Q: The target is the divalent-cation tolerance protein CutA from Nitrospirota: MGTNSQDVWVVMVTVPNQEEADKIVDQTVGSHQAACATTIPLVHSTYWWEGKLVKDQETMVLLKTTVEKFQALQETIKKMHSYKVPEIIALPVMAGLPQYLEWVRDETH

The starting binder is a nanobody: QVQLVETGGGLVQAGGSLRLSCAASGSTFSDYDMGWFRQAPGKEREFVATIYSKNGSTYYADSVKGRFTISRDNGKNMVYLQMHSLKPEDTAIYYCAALLNEFGSHRDGYDYWGQGTQVTVSS

Predicted complex (target, then binder):
């Protein structure tokens, strides 16, 4: 009997700054679309855009949620996000402390 | 393409206020993220403020937060920088810039730039 930890997802979102991160976290955690969020205040992003190597400073948000809430979570983030095509990607949890994973399920219904 | 022309620069005493304007010409102004940058003599150009096209949200450099306000009027193709509590350190050429980058932030990679307008803050 394996645990079904893979229904718990970590959603990675980059935003332009802490202020936007806070607004998104308040809405998504406050509405139980995510159980919690961890914010990394400063990350450096490097990517190609129109033939140029662009360097940005951004804020990373890690949201813990469930697969059932992801579509609603993504739509909320997309609406609030300043970027036209935001980075919103999900990683399934391969293993975790069972009590913690169950808490994530409980807080996202 | 977009062309940008800044106006409103000048000489002002420390503690004073100034409003910069940027007139944009060309199609699709409402699709561009707009920013203000500045460059003091002998220094690198630095970010001041951005206003995003998608949702109108704003972002400021720490050095100007609480003193400067960026705004836009899509109907007039204008971007503004309202500056209050000006300091001698704010002396610089101020540039309006425009970016059409669907994935991007506001600090690097702006595509279009105005010629700039001089702001001088005397002590």
């Amino acid at each position: 009997m394996g645990t079904n930890s893979q229904d718990v997802w970590v959603v990675m979102v980059t935003v332009p700054n802490q202020e936007e991160a806070d607004k998104i976290v308040d809405q998504t955690v406050g509405s139980h679309q995510a159980a919690c969020a961890t914010t990394i205040p400063l990350v450096h992003s490097t990517y190609w855009w129109e033939g140029k190597l662009v360097k940005d400073q951004e804020t990373m948000v890690l949201l813990k949620t469930t697969v059932e809430k992801f579509q609603a979570l993504q739509e909320t983030i997309k609406k609030m996000h300043s970027y036209k095509v935001p980075e919103i990607i999900a990683l399934p949890v391969m293993a975790g402390l069972p009590q913690y994973l169950e808490w994530v399920r409980d807080e996202t219904h | 393409q977009v062309q940008l022309v800044e106006t409103g620069g000048g000489l002002v005493q420390a503690g004073g206020s100034l409003r910069l304007s940027c007139a944009a010409s060309g199609s699709t102004f409402s699709d561009y993220d707009m920013g203000w940058f500045r460059q003091a003599p002998g220094k690198e150009r630095e970010f001041v403020a951005t206003i995003y096209s998608k949702n109108g949200s704003t972002y400021y450099a720490d050095s100007v937060k609480g003193r400067f306000t960026i705004s836009r009027d899509n109907g007039k193709n204008m971007v503004y920088l309202q500056m209050h509590s000006l300091k001698p350190e704010d002396t610089a050429i101020y540039y309006c810039a425009a970016l059409l980058n669907e994935f991007g932030s506001h600090r690097d990679g702006y595509d279009y730039w105005g010629q700039g307008t001089q702001v001088t803050v005397s002590s």

How does it sit on the target?

A: Numbering each chain sequentially, the nanobody's CDR2 lies against target P16, N17 and the loop around S82. Its CDR3 pairs backbones with target K84 and V85 and reaches target W49. All structures and outcomes here are computed predictions, with nothing measured in a lab.

Q: The first round makes the binder substitutions Y52->L/G104->I. Y52 rests against target P16, S82 and Y83, while G104 grazes target Y47, D56 and Y83. Does predicted affinity go up or down?

A: Far down, with no reliable pose. Isoleucine may crowd the space around glycine, though losing the aromatic ring could also be responsible.

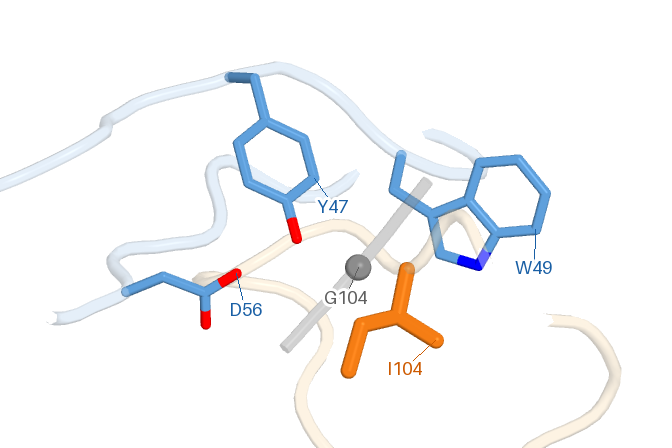
G104->I is overlaid on the parent pose near target Y47, W49 and D56, with the old side chain gray, the new one orange and target residues blue. Only one of the repeated predictions is pictured each time, with dashes for its possible hydrogen bonds; a bond that most other predictions lack is treated as absent in the text.

Q: I'm tempted to drop G104->Y/R107->H, which replaces that glycine and an arginine hydrogen-bonded to target Q57. Would I miss a better binder?

A: No, predicted binding declines sharply. The placement is uncertain, but bulk at 104 is again a suspect, alongside histidine's shorter reach.

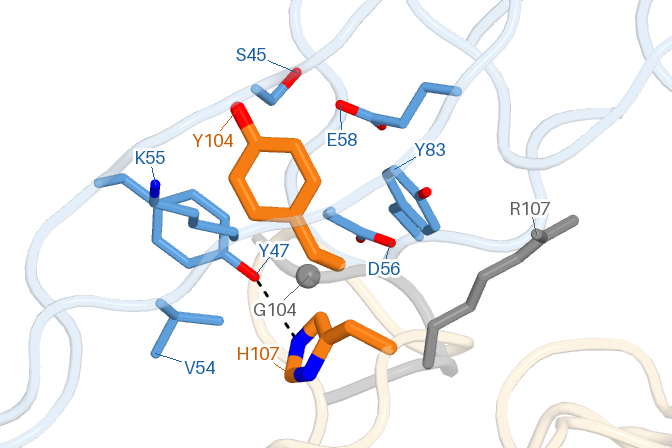
G104->Y/R107->H is shown with target Y47, V54, D56 and Y83.

Q: L100 skims target W49 and K84, and N101 leans on that tryptophan. Does L100->R/N101->S sacrifice binding strength?

A: Yes, a great deal in the prediction, and no clear pose emerges. Arginine may be unwelcome beside the positive charge of target K84.

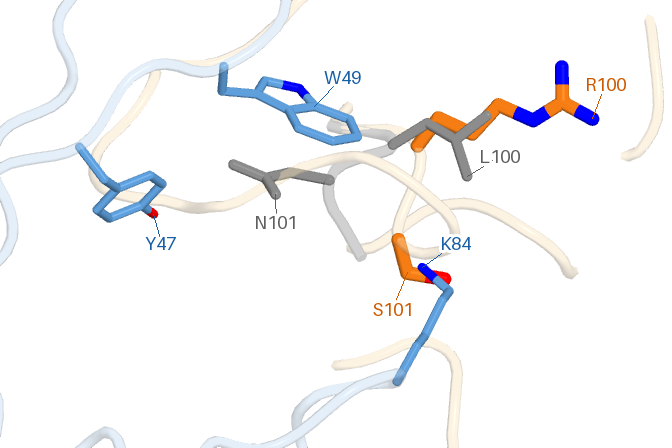
L100->R/N101->S is overlaid on the parent pose beside target Y47, W49 and K84.

Q: Y52->N/Y59->F changes the tyrosines lying against target P16 and N17, respectively. Does it impair binding?

A: Yes, modelled binding is impaired, and the new contacts are uncertain. Asparagine offers less packing surface and phenylalanine lacks a hydroxyl, so either could contribute.

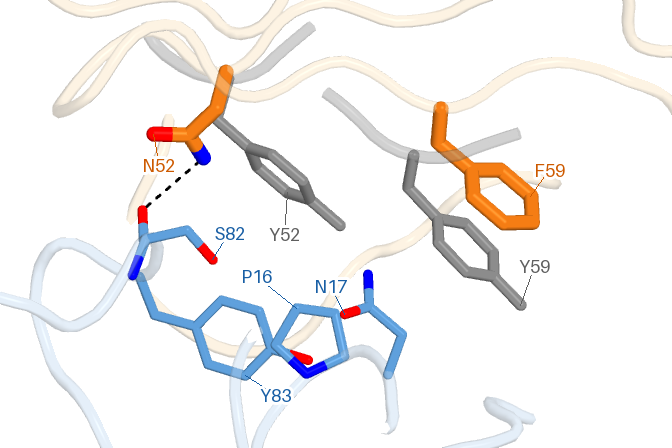
Y52->N/Y59->F appears with target P16, N17, S82 and Y83.

Q: K54 hydrogen-bonds to the backbone of target K78, H81 and Y83, while N55 brushes target M80, H81 and S82. Which way does K54->E/N55->S push affinity?

A: Steeply down, by prediction, leaving no dependable pose. Lysine's positive tip suits the carbonyl oxygens exposed where a target helix ends, and glutamate would probably repel them.

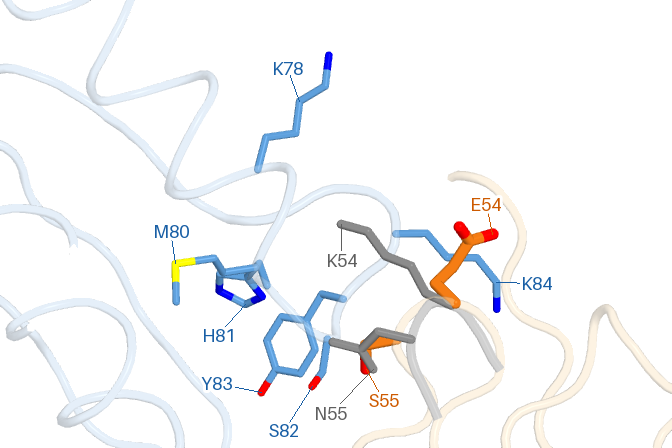
K54->E/N55->S is overlaid on the parent pose near target K78, M80, H81 and Y83.

Q: K54->S/L100->E shortens that lysine and replaces the leucine near target W49 and K84. Would dropping it mean missing a better binder?

A: No, binding is expected to decline. The pose is unresolved, but serine is probably too short to reach the same carbonyls.

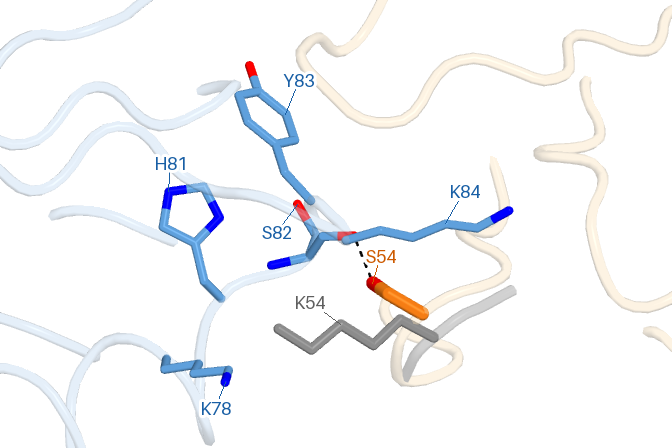
K54->S is shown with target K78, H81 and Y83.

Q: D31 makes a backbone hydrogen bond to target K84, and Y59 sits against target N17. Does D31->Y/Y59->W sacrifice strength?

A: Yes, the computed loss is large, with no credible placement. The bigger rings may fit poorly, or the negative charge near target K84 may be missed.

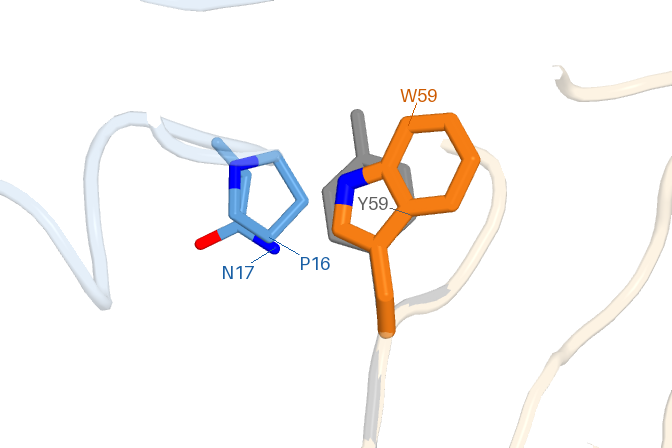
Y59->W is overlaid on the parent pose beside target P16 and N17.

Q: K54->Q/S105->V alters the carbonyl-binding lysine and a serine lightly touching target Y47, D56, Q57 and Y83. Is binding impaired?

A: Yes, severely in the prediction, and the contacts cannot be read. Glutamine can donate hydrogen bonds but lacks lysine's charge, which may matter. Valine could also disturb CDR3.

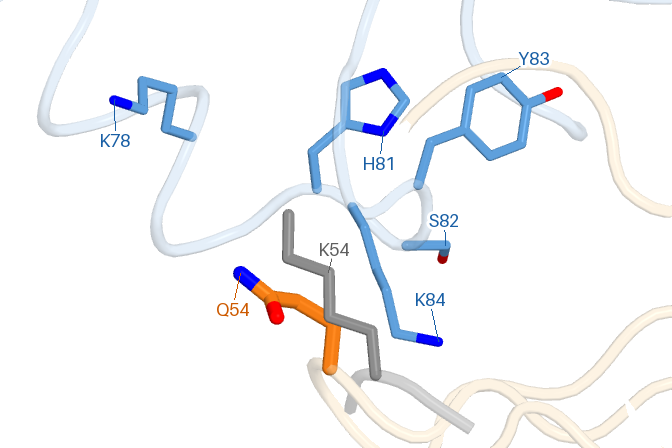
K54->Q appears beside target K78, H81 and Y83.

Q: Next is L100->N/E102->P. L100 only skims target W49 and K84, while E102 lies along target K84 and V85, paired backbone to backbone. Does affinity move up or down?

A: Up, as modelled, and this becomes the parent sequence. N100 makes a backbone hydrogen bond to target W49 and also bonds to target K84. P102 keeps the pairing and nestles against both residues, while F103 gains contact with target Y47. Either the added hydrogen bonds or the new packing could explain the gain.

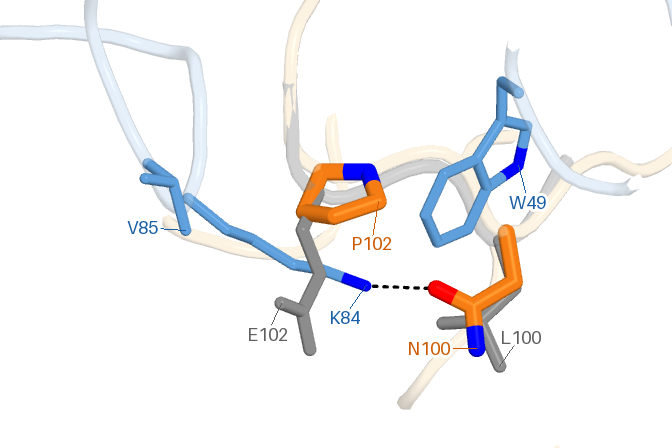
L100->N/E102->P is shown with target W49, K84 and V85.

Q: In this parent, N101 bonds to target Y47 and leans on target W49, while S105 makes backbone hydrogen bonds to target D56 and Y83. Would I miss an improvement by dropping N101->S/S105->N?

A: No, predicted binding is about the same, so the parent stays. S101 loosens its hold, N105 shifts to target P16, and D111 loses a salt bridge to target K52. New contacts may compensate: H106 with target Y47 and V54, and Y59 with target E19.

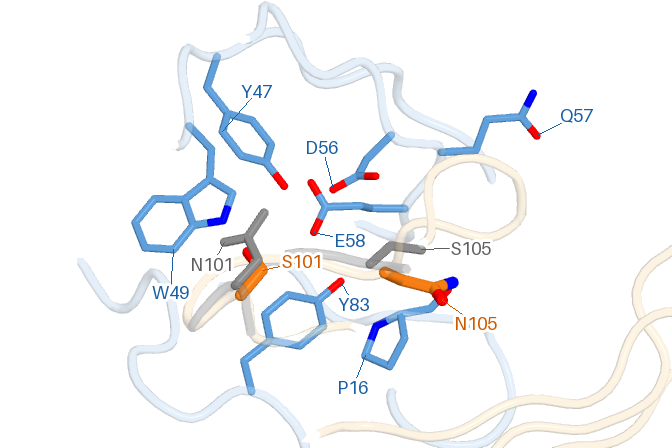
N101->S/S105->N appears among target P16, Y47, W49, D56 and Y83.

Q: N55->E/N101->T changes the asparagine brushing target M80, H81 and S82, and the one bonded to target Y47. Is strength sacrificed?

A: Yes, predicted strength falls heavily, without a trustworthy pose. Glutamate may repel the carbonyls at the helix end, or branched threonine may fit badly beside the target's rings.

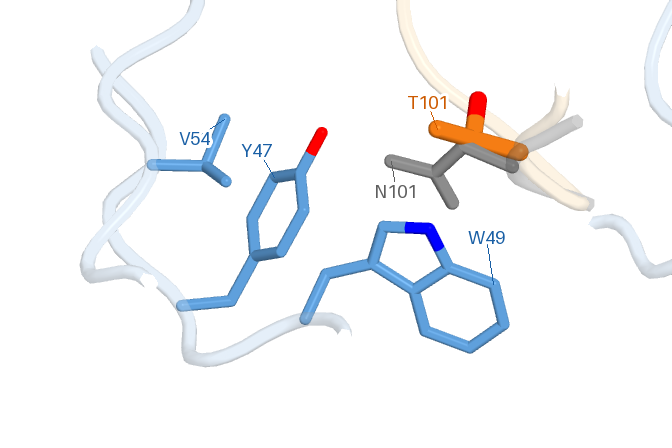
N101->T is shown with target Y47, W49 and V54.

Q: K54 still holds the target's backbone, and D111 pairs with target K52, though near the like-charged target E50. Does K54->P/D111->S impair binding?

A: Yes, modelled binding is greatly impaired, and no pose is convincing. Proline cannot donate lysine's hydrogen bonds and serine cannot form a salt bridge, so both anchors are probably lost.

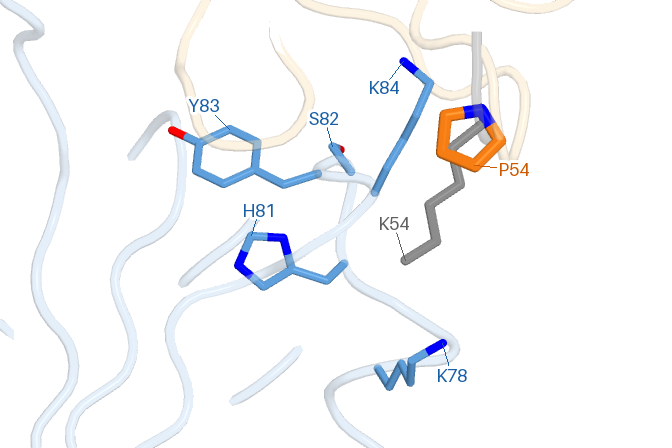
K54->P appears with target K78, H81, Y83 and K84.

Q: S53 hydrogen-bonds to target K84, and F103 nests among target Y47, W49 and V85. What is your view of S53->W/F103->I, up or down?

A: Predicted affinity goes down. W53 touches target K84 without the hydrogen bond, and I103 loses target W49. Those losses seem to outweigh new contacts from S105 to target Q57 and from D108 to target K55.

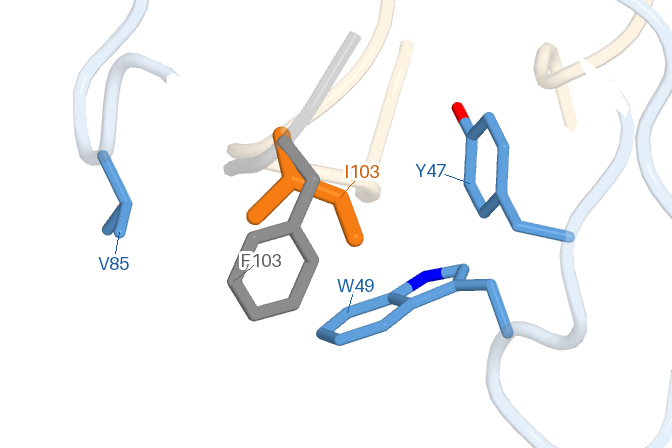
F103->I is shown against target Y47, W49 and V85.

Q: I'm inclined to drop Y52->F/K54->P, which alters the ring on target P16, S82 and Y83 and the lysine at the helix end. Would I lose a better binder?

A: No, computed binding declines. F52 keeps target P16 and S82 but loses Y83. P54 rests against target S82, Y83 and K84, which probably cannot make up for lysine's missing hydrogen bonds.

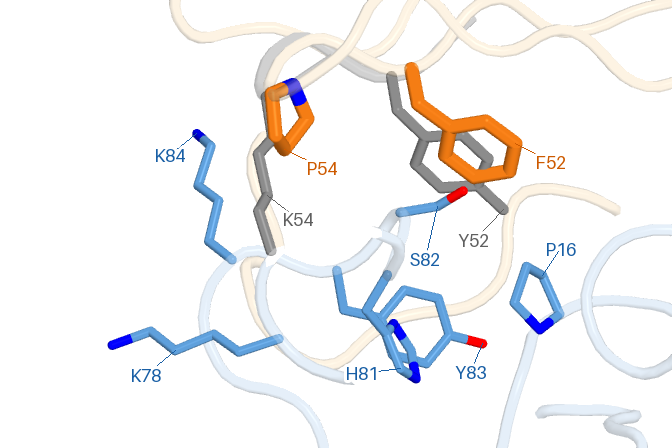
Y52->F/K54->P appears with target P16, H81, S82, Y83 and K84.

Q: F103->E/S105->K replaces the ring among target Y47, W49 and V85 and the serine bonded to target D56 and Y83. Does it cost strength?

A: Yes, the predicted cost is large, and the placement becomes unclear. Burying a carboxylate in that hydrophobic patch is a likely penalty, although lysine may contribute.

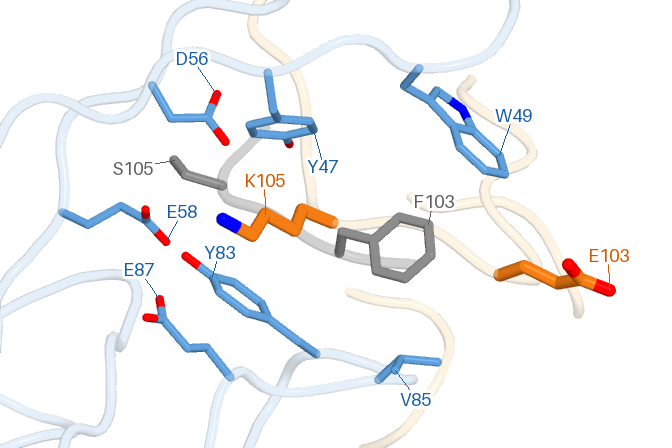
F103->E/S105->K is overlaid on the parent pose near target Y47, W49, D56 and V85.

Q: P102->K/S105->H changes the same serine and the proline paired with target K84 and V85. Does it impair binding?

A: No, predicted binding is left about intact, and the parent is kept. K102 retains the backbone pairing and lies against target W49, K84 and V85, suggesting that proline's ring is dispensable. H105 meets target Y83 and Y59 reaches target E19, while F103 loses target Y47.

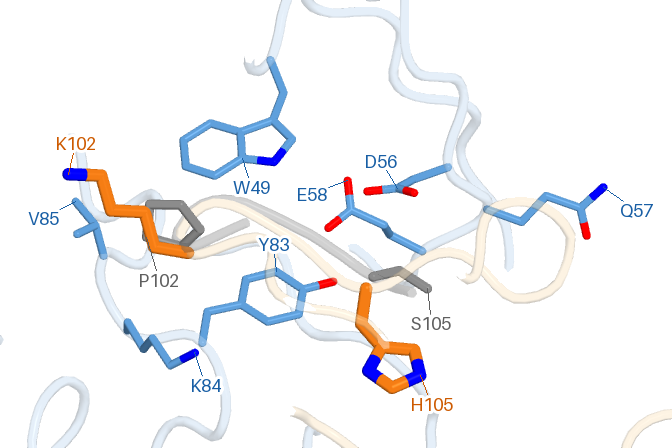
P102->K/S105->H is shown with target W49, D56, Y83, K84 and V85.

Q: In the parent sequence, H106 has no consistent target contact, and R107 leans on target Q57. Does H106->W/R107->K push affinity up or down?

A: Up, by prediction, making this the new parent sequence. W106 covers target P16 and N17 and hydrogen-bonds to that proline's backbone, while Y59 gains target E19. K107 holds no lasting contact, so the broad indole ring is the likelier contributor, though neither substitution is tried alone.

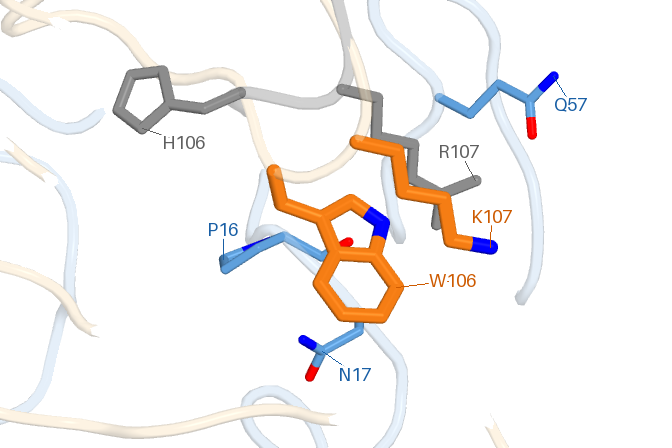
H106->W/R107->K appears with target P16, N17 and Q57.

Q: F103 still sits among target Y47, W49 and V85, with G104 grazing target Y47, D56 and Y83. If I drop F103->Y/G104->D, do I miss a better binder?

A: No, expected binding falls sharply, with no reliable pose. Aspartate may crowd the site or repel target D56, and tyrosine's hydroxyl may lack a partner.

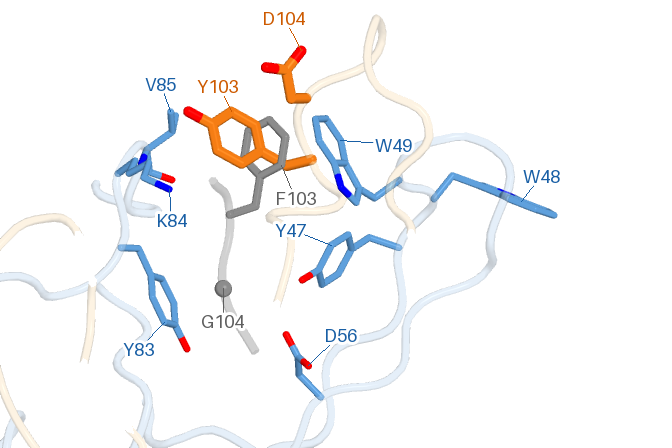
F103->Y/G104->D is overlaid on the parent pose near target Y47, W49, D56, Y83 and V85.

Q: Which design comes out best overall?

A: The one carrying L100->N/E102->P/H106->W/R107->K: QVQLVETGGGLVQAGGSLRLSCAASGSTFSDYDMGWFRQAPGKEREFVATIYSKNGSTYYADSVKGRFTISRDNGKNMVYLQMHSLKPEDTAIYYCAALNNPFGSWKDGYDYWGQGTQVTVSS

It is predicted to bind far better than the start, with moderate confidence in the modelled interface.

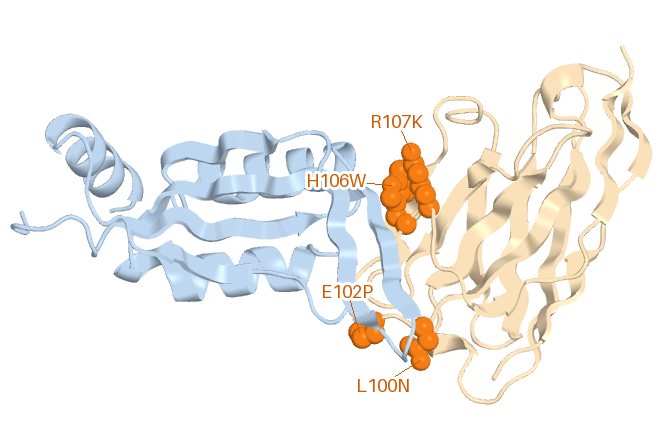
The whole final complex shows the target in pale blue, the binder in pale orange and the side chains that differ from the start as orange spheres.

Q: What does this target want from a binder?

A: The predictions favor a CDR3 that pairs its backbone at 102 with target K84 and V85, as both proline and lysine can, and sets F103 among target Y47, W49 and V85. They favor N100 bonding to target W49 and a broad aromatic at 106 over target P16 and N17. Position 105 appears to tolerate serine, asparagine or histidine.

In CDR2, they favor tyrosine at 52, a small hydrogen-bonding residue at 53 and lysine at 54 for the carbonyls at the target's helix end. Around the edges, Y59 bonds to target E20, while K65 and D111 form salt bridges with target E19 and K52, respectively.

Because the substitutions come in pairs, each residue's share is an inference. Even so, the predictions argue against replacing Y52, K54 or F103, enlarging G104, or putting a charge at 100.